User: The target is a bacterial CoA-binding domain-containing protein: MSSDENIRSILQETKTIAVVGISHKPQRASHQVAKFLMEKGYTVIPVNPKYKEVLGETCYATLEDIPVAVDMVDCFRRSETIVPIAESAIKIGAKSLWMQLGVINEEAAAMAEAAGLKVVMDRCPKMEYFILKIER

The starting antibody Fv, numbered sequentially along each chain, is: VH: EVQLVESGGGLVQPGGSLRLSCAASGFRFLYYGYHWVRQAPGKGLEWVASINVNFGQTYYADSVKGRFTISADTSKNTAYLQMNSLRAEDTAVYYCARAKVTSDEGVYFEYWGQGTLVTVSS VL: DIQMTQSPSSLSASVGDRVTITCRASQSIDSELAWYQQKPGKAPKLLIYSTSILQSGVPSRFSGSRSGTDFTLTISSLQPEDFATYYCQQEGDSDILQITFGQGTKVEIK

Folding the sequences together gives this model.
């Protein structure tokens, strides 16, 4: 599957996004990407053990704590820390694993793909939304 | 190869205006924030303004707020600093910088241009 | 607002000396810190980001650390090419981006 076709499919099919490593600071990319996704109609679930609430939504300590189905796991974490996040994404039945700009983990990508997840690395979903002219 | 090239500096009278340009090449312009940092002769570094092109956020140092405007033109891969109501204390070399992408999302200026001199004098 | 006090403002040292430069935050901050080297007539160069991570291509004699509100740049064995001015830089914990540099430390080689 081409990178553009894979990304288009993910952004069009996704309803619920868990944003792992989200910051409460408005100037941070993780905060602004989450805010953008909310504005486009995605259900966004913050995940960071540091916080109880982000962008007016309950913030969970782990992916496993989320009480609803999650379609996309969106990772704002160091590349070397993604394998455990991929394991959790598989465990909760997520459909895609998205690694943000500067986040690349080939082992996590291979693991997620082998479990049937679609994977994106080193991309921003807001940028791809505009580049690919996504319609929702 | 990542490059940032500043231009538009020069001599201007107090109260005047200049527009600085920062032409970016060697990377996807939309992925990054752009920053202006200045250095008065014999002095230290001073942050001036920042733009996150992707999110449309702009930020300014208090010393320039209301007088300076940072912007970007994605079709030209260029960031700009419009400087109005210039004062003698704005005399400095102006650097354009691009931040490193890191997981802590901090602003760390990985790439710098070579600077453009702005002199505000009668 | 958070001020960064950099010390010393200048120093002279011999090749081979251990050099330590400190930036102190006026209050506790969660944000990490960067260190830059600037040689006369040149743009600054990133040495250390995220307080302690060495930028690619920077010699291993440079290191960064933190203890509370004190951030430290160390040059373990000073070399002739290390003559420069060094700056720390941070962004504080505000909801509005505000970037602050230390006032600089000039390192002269005897």
């Amino acid at each position: 599957m081409s990178s553009d076709e894979n990304i288009r499919s993910i952004l069009q099919e996704t309803k619920t996004i868990a944003v792992v490593g989200i910051s409460h600071k408005p100037q941070r990319a993780s905060h602004q990407v989450a805010k953008f996704l909310m504005e486009k109609g995605y259900t966004v679930i913050p995940v960071n053990p540091k916080y109880k609430e982000v962008l007016g939504e309950t913030c969970y300590a782990t992916l496993e704590d989320i009480p609803v189905a999650v379609d996309m796991v969106d990772c704002f974490r160091r590349s070397e820390t993604i394998v455990p996040i991929a394991e959790s994404a598989i465990k909760i039945g997520a459909k895609s694993l998205w690694m943000q700009l500067g986040v690349i983990n080939e082992e996590a990508a291979a693991m997620a793909e082998a479990a049937g997840l679609k994977v994106v690395m080193d991309r921003c979903p807001k940028m791809e939304y505009f580049i690919l002219k996504i319609e929702r | 190869e990542v490059q940032l090239v500043e231009s538009g500096g020069g001599l201007v009278q107090p109260g005047g205006s200049l527009r600085l340009s920062c032409a970016a090449s060697g990377f996807r312009f939309l992925y990054y924030g752009y920053h202006w940092v200045r250095q008065a002769p014999g002095k230290g570094l001073e942050w001036v303004a920042s733009i996150n092109v992707n999110f449309g956020q702009t930020y300014y140092a208090d010393s320039v707020k209301g007088r300076f405007t940072i912007s970007a033109d994605t079709s030209k891969n260029t960031a700009y600093l419009q400087m109005n109501s210039l004062r003698a204390e704005d005399t400095a070399v102006y650097y354009c910088a691009r931040a490193k992408v890191t997981s802590d999302e901090g602003v760390y200026f990985e790439y710098w241009g070579q600077g453009t001199l702005v002199t505000v004098s009668s | 607002d958070i001020q960064m006090t950099q010390s010393p403002s200048s120093l002279s040292a011999s090749v081979g000396d251990r050099v330590t430069i400190t930036c102190r935050a006026s209050q506790s901050i969660d944000s990490e810190l960067a260190w830059y080297q600037q040689k006369p007539g040149k743009a600054p160069k990133l040495l250390i980001y995220s307080t302690s991570i060495l930028q690619s291509g920077v010699p291993s004699r440079f290191s960064g650390s933190r203890s509370g509100t004190d951030f430290t740049l160390t040059i373990s064995s000073l070399q002739p090419e290390d003559f420069a001015t060094y700056y720390c830089q941070q962004e504080g914990d505000s909801d509005i981006l505000q970037i602050t540099f230390g006032q600089g430390t000039k390192v002269e080689i005897k």

How does it sit?

Reply: All structures and outcomes here are computed predictions, untested by experiment. Heavy Phe55 rests against target Ala29, Gln32, Val33 and Lys126, and heavy Tyr31 against target Leu101 and Met127. Heavy CDR-H3 reaches target Arg28, Ser30, Arg77 and Arg78. Light Glu91 and Asp93 form salt bridges with target Arg28 and Lys25, respectively.

User: What does heavy S103G do?

Reply: This CDR-H3 serine lies against target Arg77 and Arg78. The calculation favors the mutation, which enters the working design. Glycine only grazes target Phe76, Arg77 and Val103, while light Asp30 and Glu32 gain salt bridges to target Lys25, Glu32 also to Arg28. Removing the side chain may let the loop settle differently.

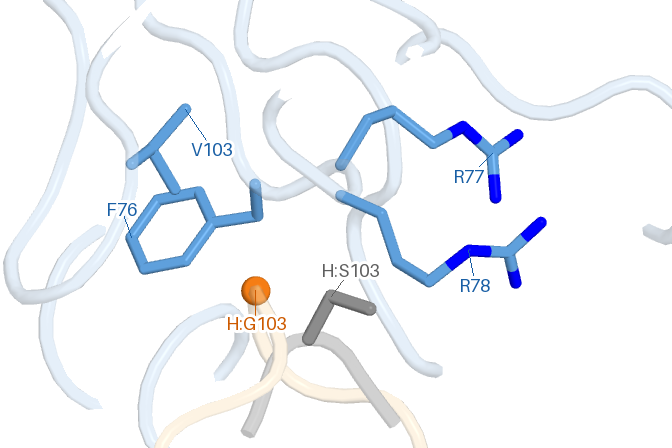
Heavy S103G near target Phe76, Arg77 and Arg78, with the old side chain gray, the new orange and target residues blue. These views use one predicted model apiece and draw its polar contacts as dashes; the text goes by what most predictions agree on, which may be fewer bonds.

User: And heavy N54D + Q57K?

Reply: In CDR-H2, Asn54 touches target Met127 and hydrogen-bonds through its backbone to Lys126. Gln57 touches target Gln32 and bonds to Pro26's backbone. The pair is disfavored and dropped. Both bonds vanish, leaving Asp54 on Met127 and Lys57 brushing Gln32. Charge may suit one or both spots poorly.

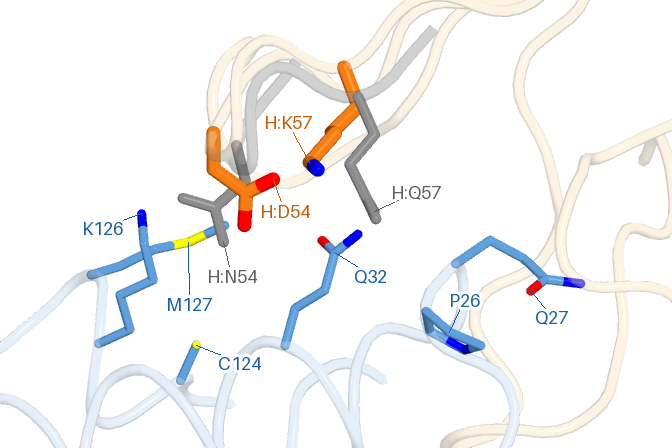
Heavy N54D + Q57K with target Pro26, Gln32, Lys126 and Met127.

User: What about heavy D104F + light I96T?

Reply: Heavy Asp104 hydrogen-bonds to target Arg28 and Ser30 and touches Phe76, while light Ile96 skims target Gln27. This step is favored, and both mutations stay. Phe104 lies against target Phe76, Arg77 and Arg78, plausibly because rings pack well against arginines, and Thr96's backbone bonds to Gln27. Either could account for the gain, which comes despite losing the light Asp30 and Glu32 salt bridges.

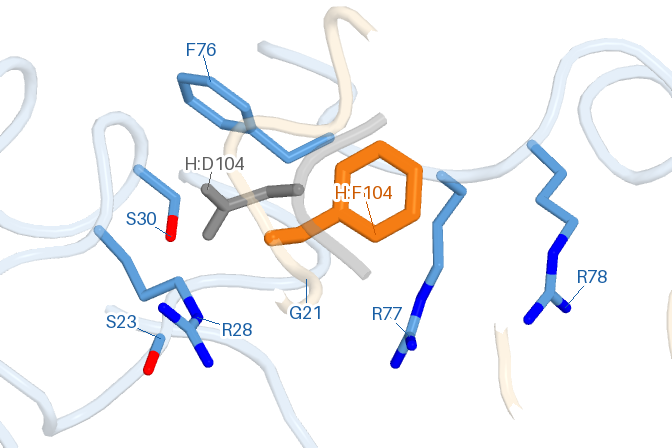
Heavy D104F with target Arg28, Ser30, Phe76, Arg77 and Arg78.

User: How does heavy Q57L + G103I fare?

Reply: Gln57 bonds to target Pro26, and Gly103 now makes backbone hydrogen bonds with target Ala29 and Ser30. The calculation strongly disfavors the pair. Leu57 still touches target Gln32, but Ile103 has no stable contact, and light Ser94 and Thr96 lose their bonds to target Gln27. A branched side chain may not fit where glycine approached so closely.

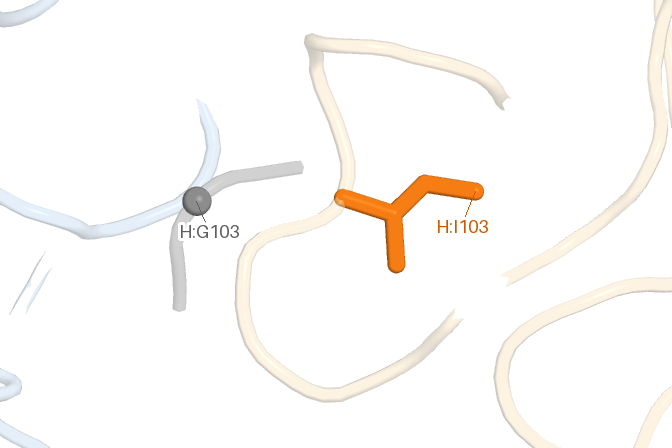
Heavy G103I, with the old binder laid onto the new pose and no target residue close enough to draw.

User: And heavy G103K + light S31Y?

Reply: Heavy Gly103 has those same backbone bonds, and light Ser31, in CDR-L1, grazes target Lys25. These mutations are strongly disfavored. No reliable binding pose emerges, so contacts cannot explain the result, though lysine would bring bulk and positive charge near target arginines.

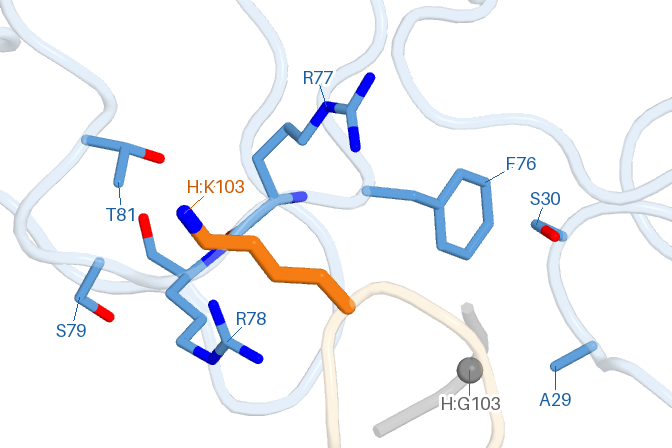
Heavy G103K laid onto the earlier design's pose, near target Ala29, Ser30, Phe76, Arg77 and Arg78.

User: What happens with heavy L30Y + Y31L + F104Y?

Reply: In CDR-H1, Leu30 brushes target Met127, and Tyr31 touches Leu101 and Met127. Phe104 covers target Phe76, Arg77 and Arg78. The step is heavily disfavored. Tyr30 rests on Met127 and Leu31 keeps its predecessor's partners, but Tyr104 only grazes Arg78. Backbone bonds to target Lys126 and Gln27 disappear, despite new salt bridges to Lys25. The added hydroxyl at 104 may fit poorly, although it is not tested alone.

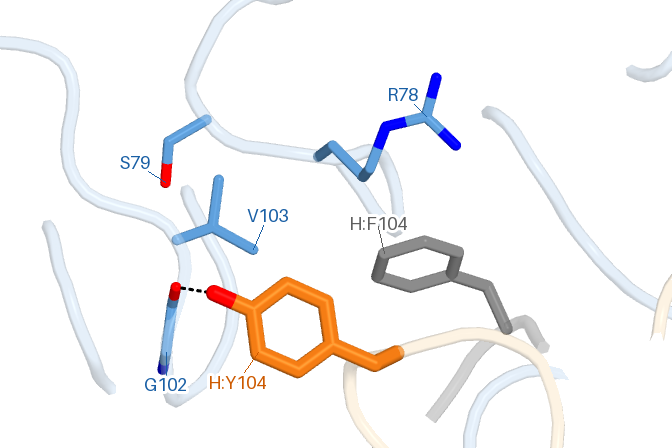
Heavy F104Y near target Arg78, Ser79, Gly102 and Val103, with the old binder laid onto the new pose.

User: What about heavy G106S?

Reply: This CDR-H3 glycine makes only glancing contact with target Arg28. The calculation strongly disfavors serine. It grazes Arg28 too, but light Thr96 loses its bond to target Gln27. Contacts explain little here; the loop may need a backbone shape that glycine adopts most easily.

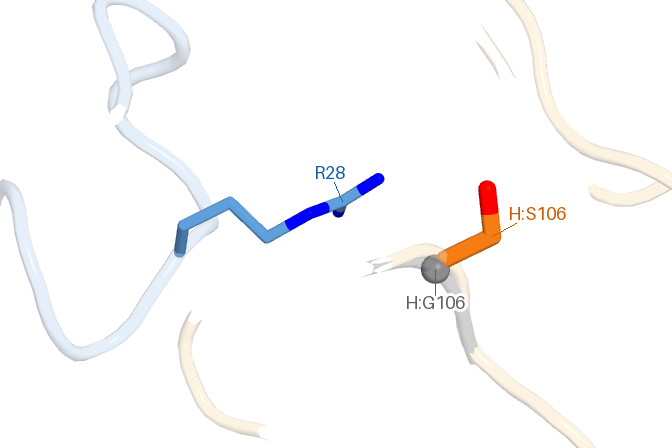
Heavy G106S beside target Arg28.

User: And light L97F?

Reply: Leu97, in CDR-L3, lightly touches target Gln27. Phenylalanine is disfavored by a wide margin. It presses more fully on Gln27, but light Thr96's bond there and heavy Gln57's bond to target Pro26 are lost. The ring may crowd this target loop.

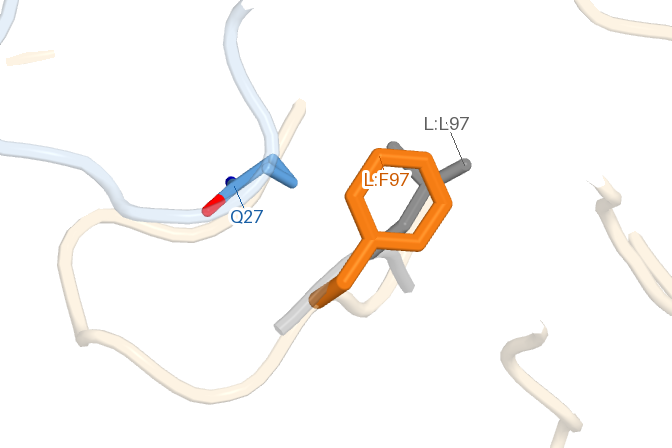
Light L97F beside target Gln27.

User: What does heavy G103A + G106V give?

Reply: Gly103 bonds to target Ala29 and Ser30, and Gly106 skims Arg28. Replacing both is strongly disfavored. The pose shifts: Ala103 touches target Phe76 and bonds to Leu101's backbone, while Val106 has no lasting contact. Heavy Lys100 gains a salt bridge to target Asp122, but heavy Tyr31, Phe55 and Gln57 each lose a partner. Added side chains probably reshape CDR-H3.

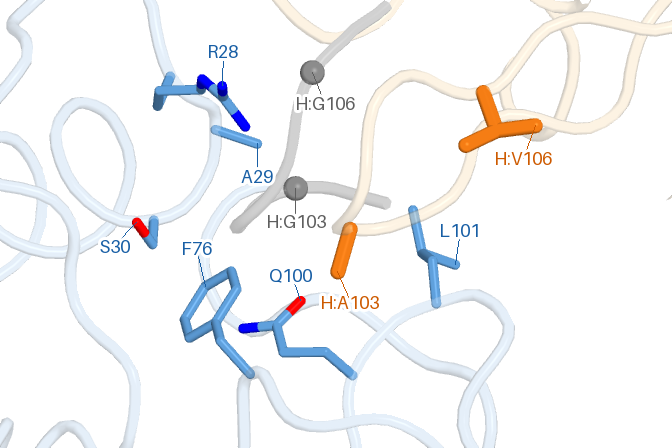
Heavy G103A + G106V with target Arg28, Ala29, Ser30, Phe76 and Leu101.

User: How about heavy Y31R + Q57L?

Reply: Tyr31 touches target Leu101 and Met127, while Gln57 touches Gln32 and bonds to Pro26. The calculation favors this pair, and both join the working design. Arg31 stays against Leu101 and forms a salt bridge with target Asp122, a plausible but unisolated source of the gain. Leu57 keeps only Gln32. Its acceptability here suggests that G103I caused the earlier setback with Q57L.

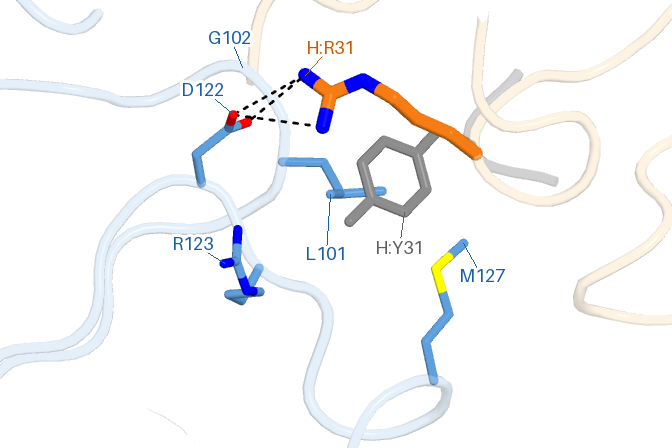
Heavy Y31R with target Leu101, Asp122, Arg123 and Met127.

User: And heavy N54F + E105G + V107T?

Reply: Asn54 contacts target Lys126 and Met127, Glu105 forms a salt bridge with target Arg28, and Val107 has no regular partner. The calculation is essentially indifferent, so the working design stands. Phe54 leans on Lys126 and Met127 without the backbone bond, Gly105 merely brushes Arg28, and Thr107 stays clear. Added packing may offset the lost polar contacts.

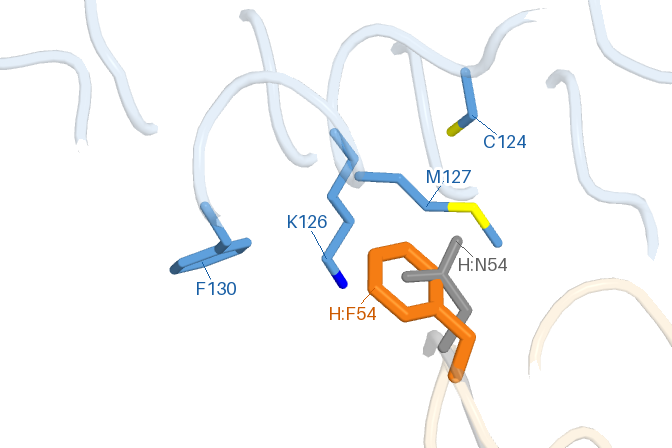
Heavy N54F with target Cys124, Lys126, Met127 and Phe130.

User: What about heavy A99E + V101L + V107T?

Reply: Of these CDR-H3 residues, only Val101 consistently touches the target, at its Leu101. The step is favored, and all three carry forward. Heavy Leu101 keeps that partner, Thr107 grazes target Arg28, Glu99 makes no stable contact, and heavy Leu30 settles onto target Met127. Leucine may fill the hydrophobic patch better, but the contacts single out no cause.

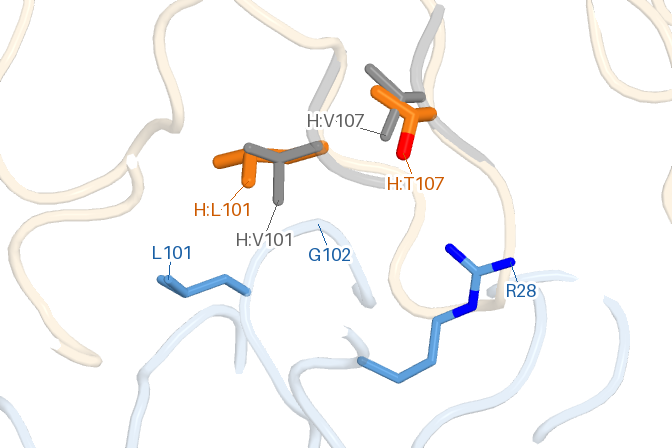
Heavy V101L + V107T with target Arg28, Leu101 and Gly102.

User: How does heavy F55V + light G92S + L97M do?

Reply: Heavy Phe55 spans target Ala29, Gln32, Val33 and Lys126. Light Gly92 and Leu97 skim target Lys25 and Gln27, respectively. The combination is strongly disfavored. Val55 loses Ala29 and Val33, Ser92 grazes Lys25 and Gln27, and Met97 presses on Gln27. Heavy Asn54 and light Thr96 lose their backbone bonds. Valine probably underfills the ring's site, and methionine may crowd Gln27, as suspected for phenylalanine.

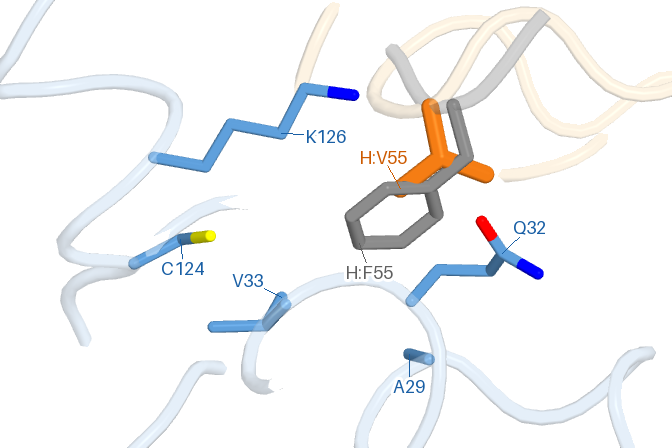
Heavy F55V with target Ala29, Gln32, Val33 and Lys126.

User: And heavy L30Y + light D93G?

Reply: Heavy Leu30 rests on target Met127, and light Asp93 now only brushes target Lys25. The pair is neither favored nor disfavored, and is not kept. Tyr30 adds target Ile131 and Gly93 still grazes Lys25, while heavy Arg31 leaves target Leu101 and heavy Phe55 leaves Ala29. Gains and losses may cancel.

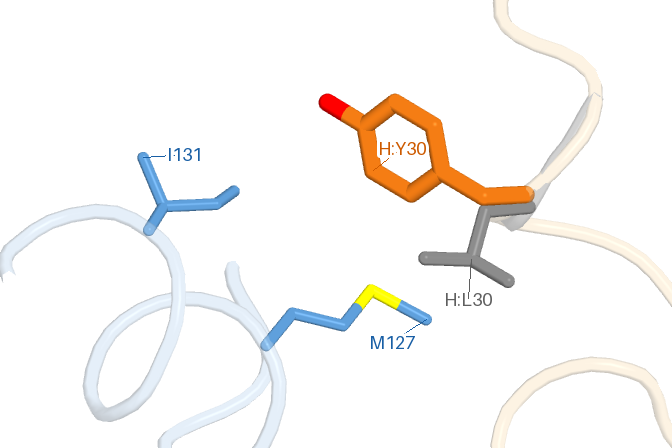
Heavy L30Y with target Met127 and Ile131.

User: What about heavy N54L + light D93Q?

Reply: Heavy Asn54 bonds to target Lys126 and touches Met127, and light Asp93 skims target Lys25. The calculation sees little difference, leaving the working design unchanged. Leu54 retains the backbone bond and rests on both residues, while Gln93 still grazes Lys25. Both positions seem tolerant of uncharged replacements.

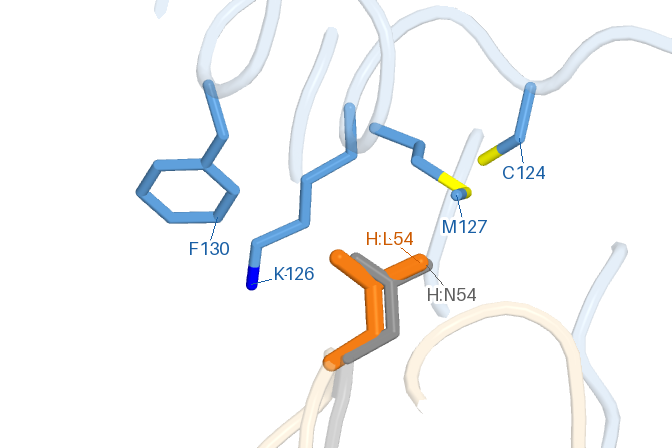
Heavy N54L with target Cys124, Lys126, Met127 and Phe130.

User: And light S31G + S50G?

Reply: Ser31 grazes target Lys25, and Ser50, in CDR-L2, hydrogen-bonds to target Arg78. The result is about even, so neither mutation is adopted. Both glycines lack stable contacts, and the backbone bonds to target Gln27 go. New interactions may compensate, including heavy Glu105 with target Lys50, heavy Thr107 with Arg28, and light Glu91 with Lys25.

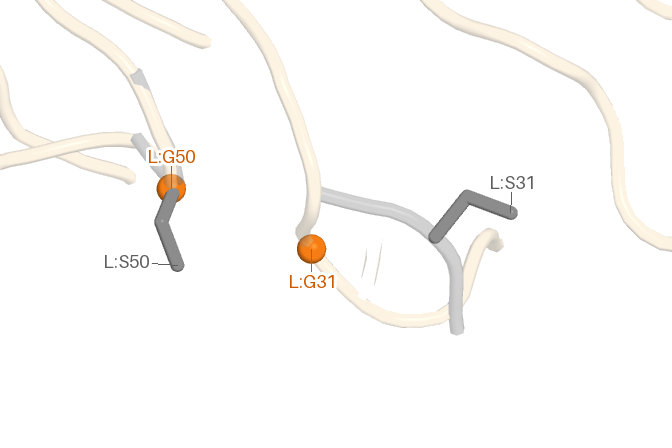
Light S31G + S50G, with the old binder laid onto the new pose and no target residue close enough to draw.

User: Which design comes out best overall?

Reply: The one carrying heavy Y31R + Q57L + A99E + V101L + S103G + D104F + V107T and light I96T. The calculation strongly favors it over the start and models its interface confidently.

Its sequence is: VH: EVQLVESGGGLVQPGGSLRLSCAASGFRFLRYGYHWVRQAPGKGLEWVASINVNFGLTYYADSVKGRFTISADTSKNTAYLQMNSLRAEDTAVYYCAREKLTGFEGTYFEYWGQGTLVTVSS VL: DIQMTQSPSSLSASVGDRVTITCRASQSIDSELAWYQQKPGKAPKLLIYSTSILQSGVPSRFSGSRSGTDFTLTISSLQPEDFATYYCQQEGDSDTLQITFGQGTKVEIK

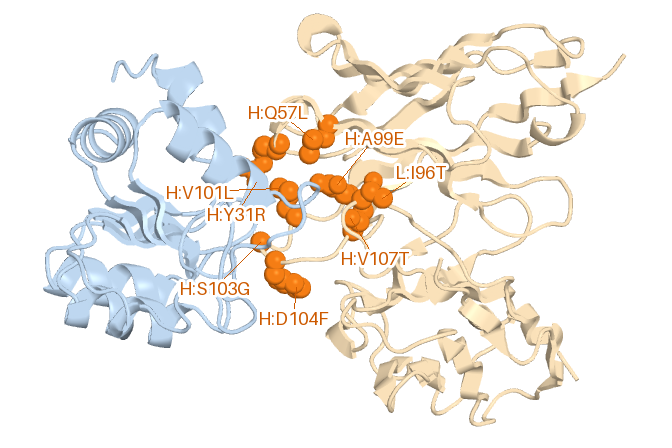
The final complex, with the target pale blue, the binder pale orange and side chains differing from the start as orange spheres.

User: What does this target want from a binder?

Reply: The predictions favor aromatic rings at heavy 55, against target Ala29, Gln32, Val33 and Lys126, and at heavy 104, where phenylalanine meets target Arg77 and Arg78. They favor leucine at heavy 101 and arginine at heavy 31 against target Leu101, the arginine also pairing with Asp122. Most of these preferences come from combined mutations, so individual credit is uncertain.

Glycine is preferred at heavy 103, whose backbone ends up bonding to target Arg77, and at heavy 106. Light Glu91 and heavy Glu105 pair with target Arg28, though Glu105 may be dispensable. Light Ser94 and Thr96 hold target Gln27 through their backbones, and heavy 30, heavy 54 and light 93 tolerate some variety.

The predictions argue against side chains at heavy 103 or 106 and a ring at light 97, and more tentatively against shrinking heavy Phe55, tyrosine at heavy 104, or introducing charges at heavy 54 and 57 together.